# Side-chain swaps in a minibinder against a bacterial ferritin-like protein

The target, a bacterial ferritin-like domain-containing protein: MSDAPESLEDLYIDELKDLWSANDQMQRTVKKIAGKASEPKLKEMLATSMDGIAKHTDILKGLIVAQGEKAQKEHCKGMEGLVAEAVKHTLEEGPEKGPLLDAQIIAQYQRMTHYGIAGFGTAAAFANALGLKEDVKQLKLATKEIYGGDQYATMLAETLVNIDAEEEA

The starting design, a 69-residue minibinder: GKSTLSEKEMEALLDSLERQFKRDKTFTEDKVWGLFRFLEALFGKEIADKFEEKFKKRFKKKGKNYYLR

The two are predicted to dock like this:
Amino acid sequence: MSDAPESLEDLYIDELKDLWSANDQMQRTVKKIAGKASEPKLKEMLATSMDGIAKHTDILKGLIVAQGEKAQKEHCKGMEGLVAEAVKHTLEEGPEKGPLLDAQIIAQYQRMTHYGIAGFGTAAAFANALGLKEDVKQLKLATKEIYGGDQYATMLAETLVNIDAEEEA
Amino acid sequence: GKSTLSEKEMEALLDSLERQFKRDKTFTEDKVWGLFRFLEALFGKEIADKFEEKFKKRFKKKGKNYYLR
Repeated sequence: MSDAPESLEDLYIDELKDLWSANDQMQRTVKKIAGKASEPKLKEMLATSMDGIAKHTDILKGLIVAQGEKAQKEHCKGMEGLVAEAVKHTLEEGPEKGPLLDAQIIAQYQRMTHYGIAGFGTAAAFANALGLKEDVKQLKLATKEIYGGDQYATMLAETLVNIDAEEEA
Repeated sequence: GKSTLSEKEMEALLDSLERQFKRDKTFTEDKVWGLFRFLEALFGKEIADKFEEKFKKRFKKKGKNYYLR
């Protein structure tokens, strides 16, 4: 693979296309994992997250086209690894359905959200250095919304799910 | 879909935030805004607004960060 980026614009566009692939992979995986969740608030959190991911993907598509690029994603090997771990620990080799599996689902969900936080934040920083003020606004909005889901996931784990898992164990 | 959130559950979530504040020492306004957006998407505007009202009784904004009152 010989096409190294040659400019900050190249890095920015590469990041947007990578994040689109990452979001698609995460959304498919969260949909599967949601079917294994037991706690109703966890199921609802995951469903809400899928809507947020779709919104953020639409933002990415728009930004790529605004750069004069074809609306196209690039395969994200980073998220591929994260979804493989999530599938392994929840769908394939995870605990039996119940609070312990819910705790594992939250753990894997948060790893995937933090990939997005880092990626959307990095894209926002590139856009800022390029003077793309509208791009920055949209990417920061997405980053804040991803933080929101992550924050709620931590609160849910601490108040409802991890306590139930310990009591059942 | 729109979940319900009881007063007791809402207070428990706020207690979790106080514990997290004691560990992290600040919450940025952006993180707090993101949380309120997610709660609105999950529980609807009425519940999210009530949560925000209770949050502001425990936390005060100074500049771009929130602190315990």

The site lay on two helical stretches of the target, one around K41 to T48 and the other from L141 to T159. Binder helix 1 ran past target Q151, M155, E158 and T159. Binder helix 2 covered target Y152, with its F38 lying over G148 and G149, where the lack of side chains leaves room for a ring. The binder's N-terminal loop reached target K41 and E44.

Every structure and every statement about binding here comes from computational prediction, not from measurement. Each variant was made from the best design so far, the incumbent, and compared with it.

## Helix 1 along target M155, and a position in helix 3

The first variant, L13F, came out ahead in the prediction. In binder helix 1, L13 had packed only against target M155. The phenylalanine kept that contact and also reached target Y152 and T159. A broad, flat ring suits a surface made of a methionine, an aromatic side chain and a threonine methyl group, so the gain probably came from covering it more fully. This variant became the incumbent.

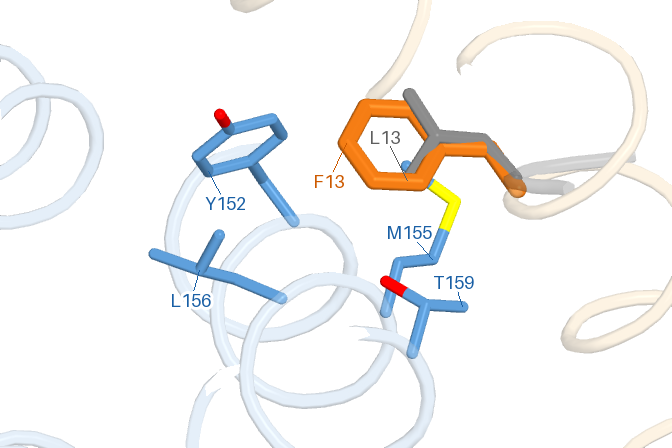
L13F beside target Y152, M155, L156 and T159, with the old side chain in gray, the new one in orange and target residues in blue. These views use one predicted model apiece and draw its polar contacts as dashes; the discussion ignores those that don't recur across predictions.

With E53S, the prediction came out level. Neither the glutamate nor the serine at this position in binder helix 3 had a lasting contact with the target, so removing the charge had little at the interface to disturb. The incumbent kept E53.

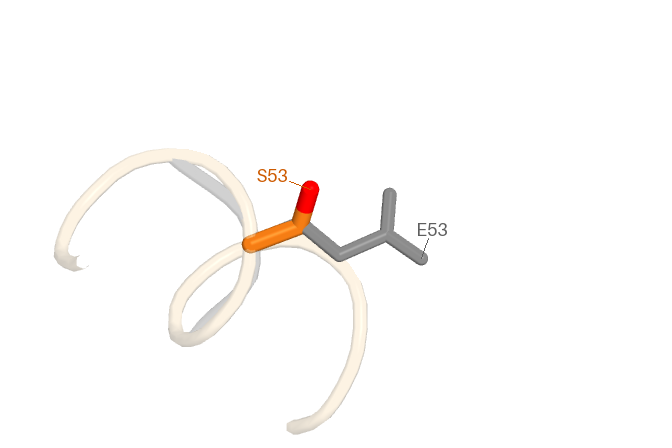
E53S, with no target residue near enough to be drawn.

F13W came out behind in the prediction. The tryptophan still lay against target Y152, M155 and T159, and it added packing on K41 and a hydrogen bond to T159. Those contacts alone did not explain the loss. One possibility is that the larger double ring fitted less comfortably between the partners, a reminder that touching more residues need not mean fitting better. F13 stayed.

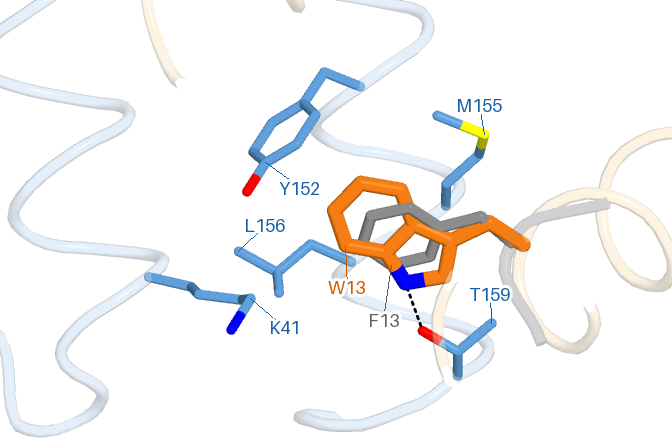
F13W among target K41, Y152, M155, L156 and T159.

E9D+L35F also fell behind the incumbent in the prediction. The shorter aspartate preserved the salt bridge from binder position 9 to target K41, and F35 in helix 2 met the same residues as the leucine had: target Q151, Y152 and M155. The losses were along binder helix 1, where S16 stopped packing on target M155, Q20 left T154, and R19 lost its salt bridge to E158. A bulkier residue at 35 may have nudged that helix, although neither swap was tested alone.

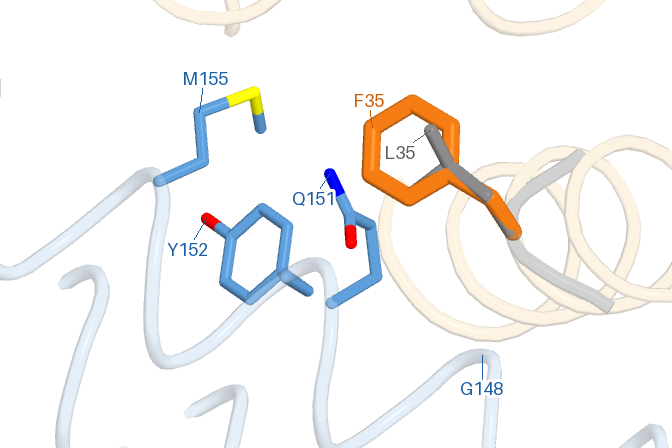
L35F with target G148, Q151, Y152 and M155.

The prediction put S16A+R19Y+R23Y behind. All these binder positions had faced target E158: S16 hydrogen-bonded to it while packing on M155, and both arginines formed salt bridges with it. Afterwards A16 only grazed target E158 and T159, Y19 hardly reached E158, and Y23 had no consistent partner. Binder Q20 also came off target T154. Stripping an exposed carboxylate of its polar partners was the likely cost, but the share of each swap was unknown.

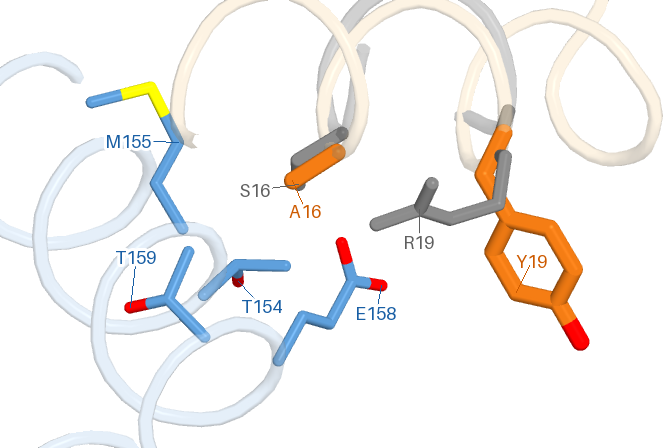
S16A and R19Y near target T154, M155, E158 and T159.

## The N-terminal loop and the faces of helices 1 and 2

S3M+K31R came out about even with the incumbent in the prediction. In the binder's N-terminal loop, M3 exchanged the serine's hydrogen bond to target E44 for packing against P40, K41 and E44, while neighbouring binder T4 lost its backbone hydrogen bond to K41. In helix 2, R31 rested on target Y147 just as the lysine had. New packing and lost hydrogen bonds may have cancelled out. The variant was not adopted.

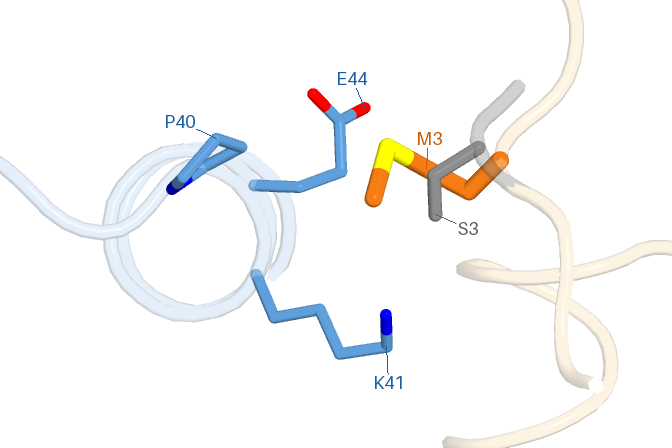
S3M next to target P40, K41 and E44.

F13L+L17H came out far behind in the prediction. Returning to leucine at binder position 13 gave up target Y152 and T159, leaving only M155. One turn along helix 1, L17 had packed on target Q151 and M155, which the histidine merely brushed. Binder R37 and F43 also lost their packing on target E145 and K41, respectively. The reversal at 13 undid a known predicted gain, and a polar ring beside the methionine probably made matters worse.

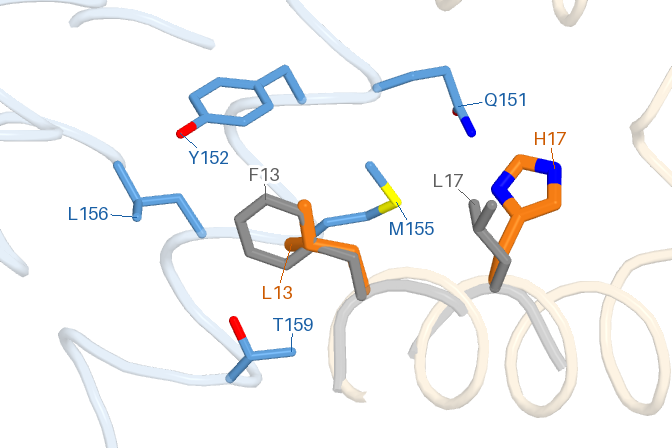
F13L and L17H facing target Q151, Y152, M155, L156 and T159.

For A12I+L17M+D30L, the prediction placed the variant behind. Binder I12 sat on target T159 as the alanine had, and M17 kept M155 but lost Q151. At the start of helix 2, L30 packed on target Y147 as well as K144, and binder R37 gained L141. However, binder S16 lost its packing on target M155, and R19 its salt bridge to E158. The added hydrophobic contact apparently did not pay for a looser helix 1, though no single swap could be blamed.

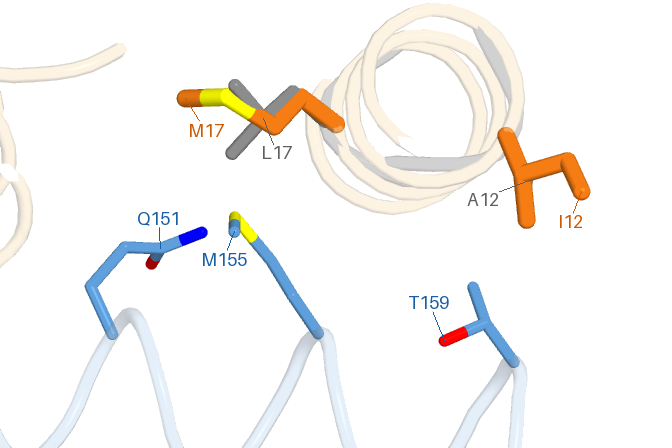
L17M and A12I with target Q151, M155 and T159.

L42V left the prediction essentially unchanged. Binder L42, in helix 2, had packed on target E44 and Y152. The shorter, branched valine kept E44 and traded Y152 for T48, while binder S3 lost its hydrogen bond to E44. The position seemed to accept either aliphatic side chain, and L42 remained.

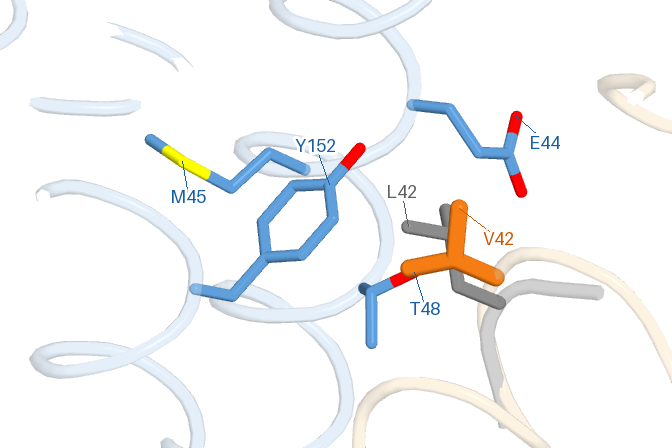
L42V beside target E44, M45, T48 and Y152.

L5F+R19F finished behind in the prediction. Binder position 5, in the loop, made only glancing contact with target K41 as either leucine or phenylalanine. F19 scarcely met target E158, where the arginine had formed a salt bridge. Binder Q20 and F43 also lost their packing on target T154 and K41, respectively. As with the earlier tyrosine, an aromatic ring at 19 looked like a poor substitute for a positive charge, although both had arrived with other swaps.

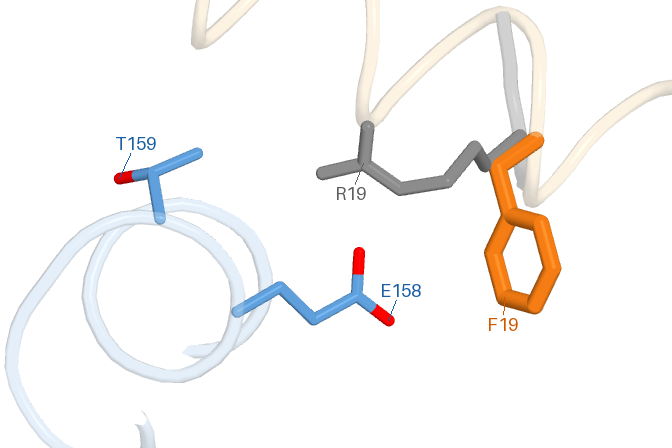
R19F near target E158 and T159.

T4E+L5R+E9W came out behind in the prediction as well. Binder T4 had made a backbone hydrogen bond to target K41 and L5 had brushed it, whereas neither E4 nor R5 held any contact. W9 packed on that lysine but could not replace the glutamate's salt bridge. Binder S3 lost its hydrogen bond to target E44 and F43 slipped off K41, while D30 gained a salt bridge to K144. Taken together, the swaps seemed to loosen the binder's hold around target K41.

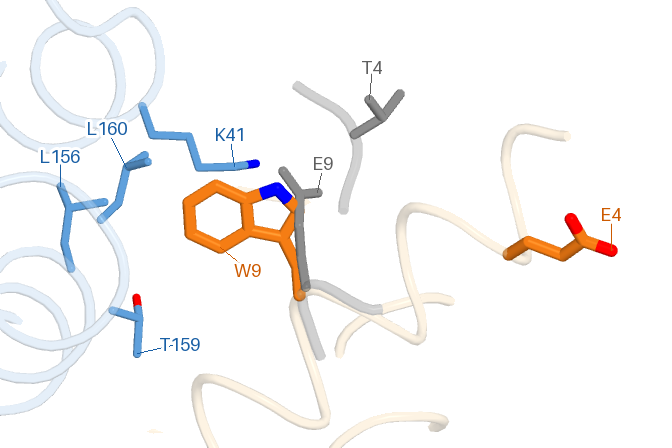
E9W and T4E with target K41, L156, T159 and L160.

## Around target Y152 and T48

F13Q+L42R+F43W landed far behind in the prediction. In the incumbent, binder F13, L42 and F43 had all packed on target Y152, the latter two from helix 2. The variant could not be placed on the target with confidence, so its new contacts could not be read. Putting a polar group, a charge and extra bulk around one tyrosine plausibly disrupted the hydrophobic centre of the interface.

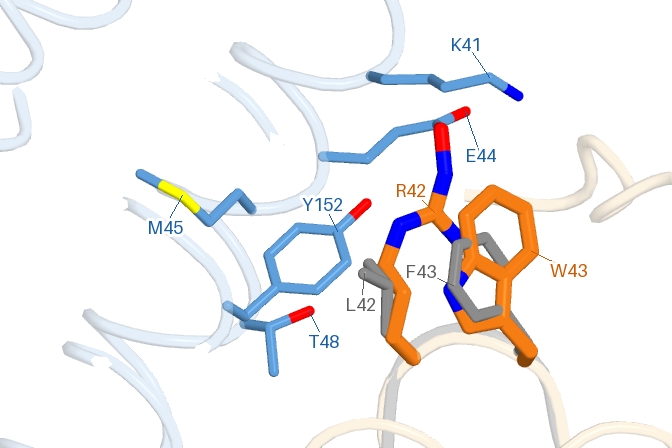
L42R and F43W with target K41, E44, M45, T48 and Y152.

A41D came out on a par with the incumbent in the prediction. Binder position 41, in helix 2, only skimmed target T48 as either alanine or aspartate, and binder R37 lost its packing on target E145. The new carboxylate found no partner and seemed to cost little at this edge. The alanine was retained.

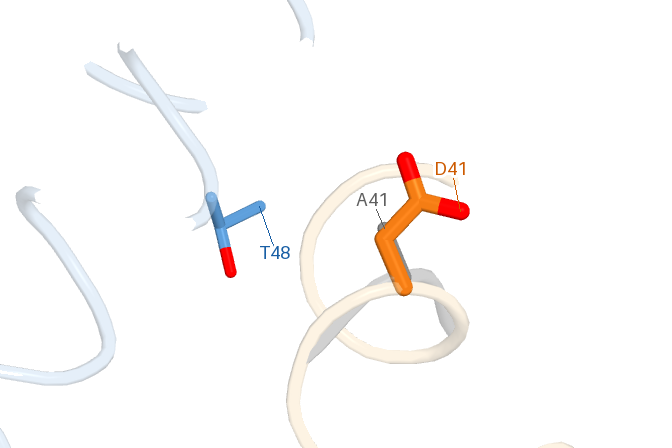
A41D beside target T48.

The prediction for F13Y was a tie. Binder Y13 kept the phenylalanine's packing on target Y152, M155 and T159, and added a hydrogen bond to Y152. A hydroxyl must give up water to make such a bond, which may be why it brought no net benefit. With leucine and tryptophan both behind phenylalanine, a single aromatic ring appeared to be the best size tried. The incumbent kept F13.

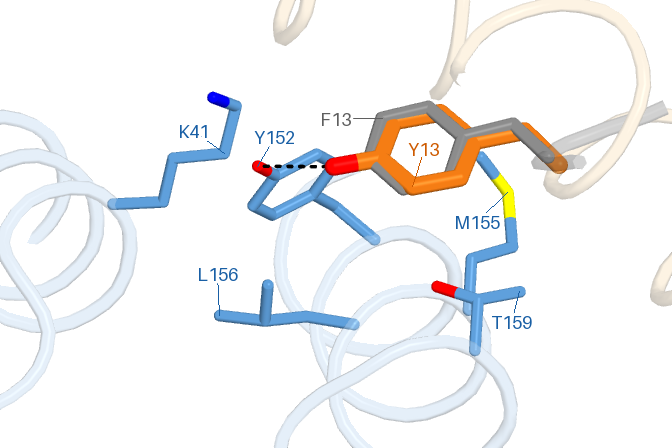
F13Y among target K41, Y152, M155, L156 and T159.

S3M+R37K+A41L came out ahead in the prediction. Binder M3 again packed on target P40, K41 and E44, at the expense of the hydrogen bonds from binder positions 3 and 4. Binder L41 was long enough to pack properly on target T48. R37 had packed and formed a salt bridge with target E145, but had also sat near the like charge of target K55, and K37 kept none of these interactions.

Since S3M had been part of a level variant earlier, the new packing on T48 or relief from charge repulsion were tempting explanations, but neither was isolated. All three swaps passed into the new incumbent.

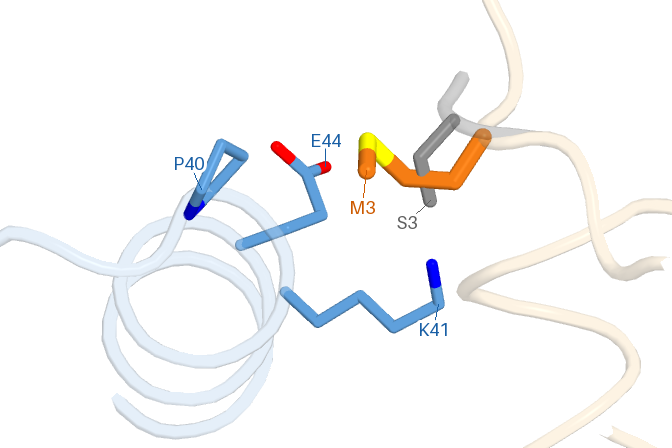
S3M against target P40, K41 and E44.

## The start of helix 2 and the loop before it

With F27M+K31R, the design came out ahead in the prediction. In the loop before binder helix 2, F27 had hardly reached target Q151, whereas the flexible methionine packed against it. K31 had only rested on target Y147. R31 kept that contact, formed a salt bridge with D150, and both packed on and hydrogen-bonded to Q151. Binder D30 gained target Y147, while Q20 lost T154.

Arginine's broad guanidinium group suits such a cluster of polar partners. Yet R31 had reached only Y147 in the earlier variant containing F27, so M27 may have made room for it, although the two backgrounds differed elsewhere too. Both swaps were carried forward.

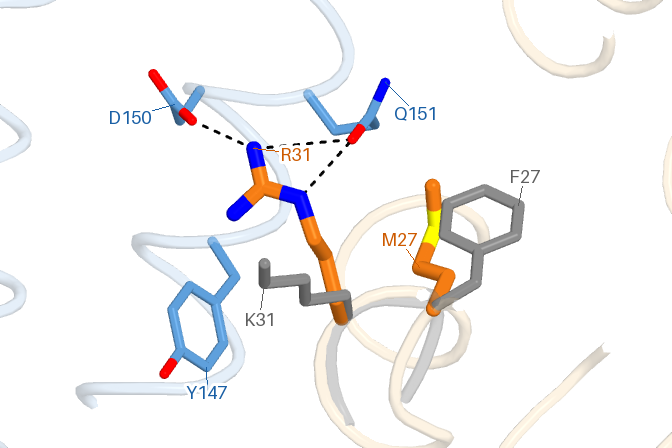
K31R and F27M with target Y147, D150 and Q151.

W33S came out behind in the prediction. The tryptophan in binder helix 2 had covered target L141 and K144, whose long side chain offers a nonpolar surface below its charge. The serine was left with only a faint contact to K144. Binder D30 and R31 also lost their packing on target Y147 and Q151, respectively, though Q20 regained T154. The large ring probably supplied contact of its own and steadied this end of the helix, and W33 stayed.

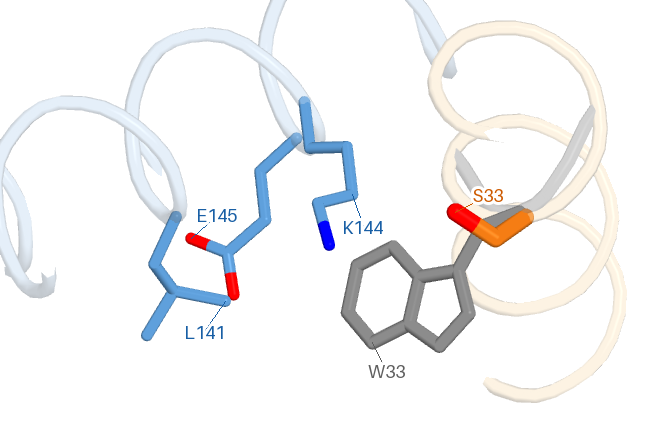
W33S beside target L141, K144 and E145.

## The whole interface

The best design overall carried S3M+L13F+F27M+K31R+R37K+A41L. It came out far ahead of the starting design in the prediction, with a confidently modelled interface.

Its sequence: GKMTLSEKEMEAFLDSLERQFKRDKTMTEDRVWGLFKFLELLFGKEIADKFEEKFKKRFKKKGKNYYLR

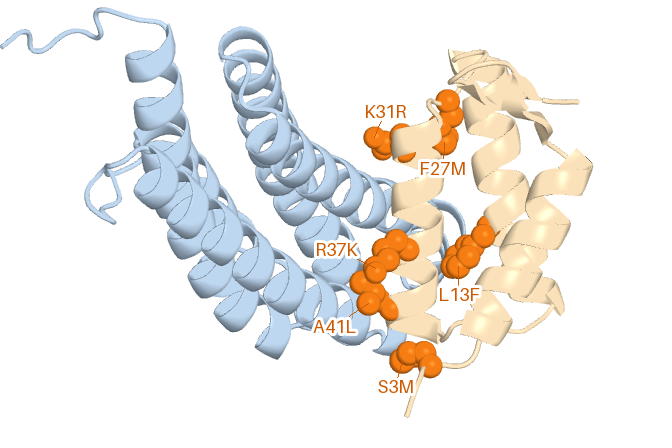
The final complex, with the target in pale blue, the binder in pale orange and side chains that differ from the start as orange spheres.

## What this target wants from a binder

The predictions favored a hydrophobic centre over target Y152 and M155, built from binder F13, L17, L35, F38, L39, L42 and F43. The clearest preference was a single aromatic ring at 13, either phenylalanine or tyrosine. Position 42 accepted leucine or valine, while F38 and L39 were never varied. At one end, the large W33 was preferred to serine over target L141 and K144.

Around that centre, they favored matching polar partners: an acid at binder 9 for target K41, S16 and R19 for E158, and R31 alongside M27 for D150 and Q151. M3, K37 and L41 were favored as a set.

The predictions argued against tryptophan or leucine at 13 and serine at 33. With less certainty, because the swaps came in groups, they also argued against polar or bulkier residues in the centre and against replacing salt-bridging side chains with aromatic rings.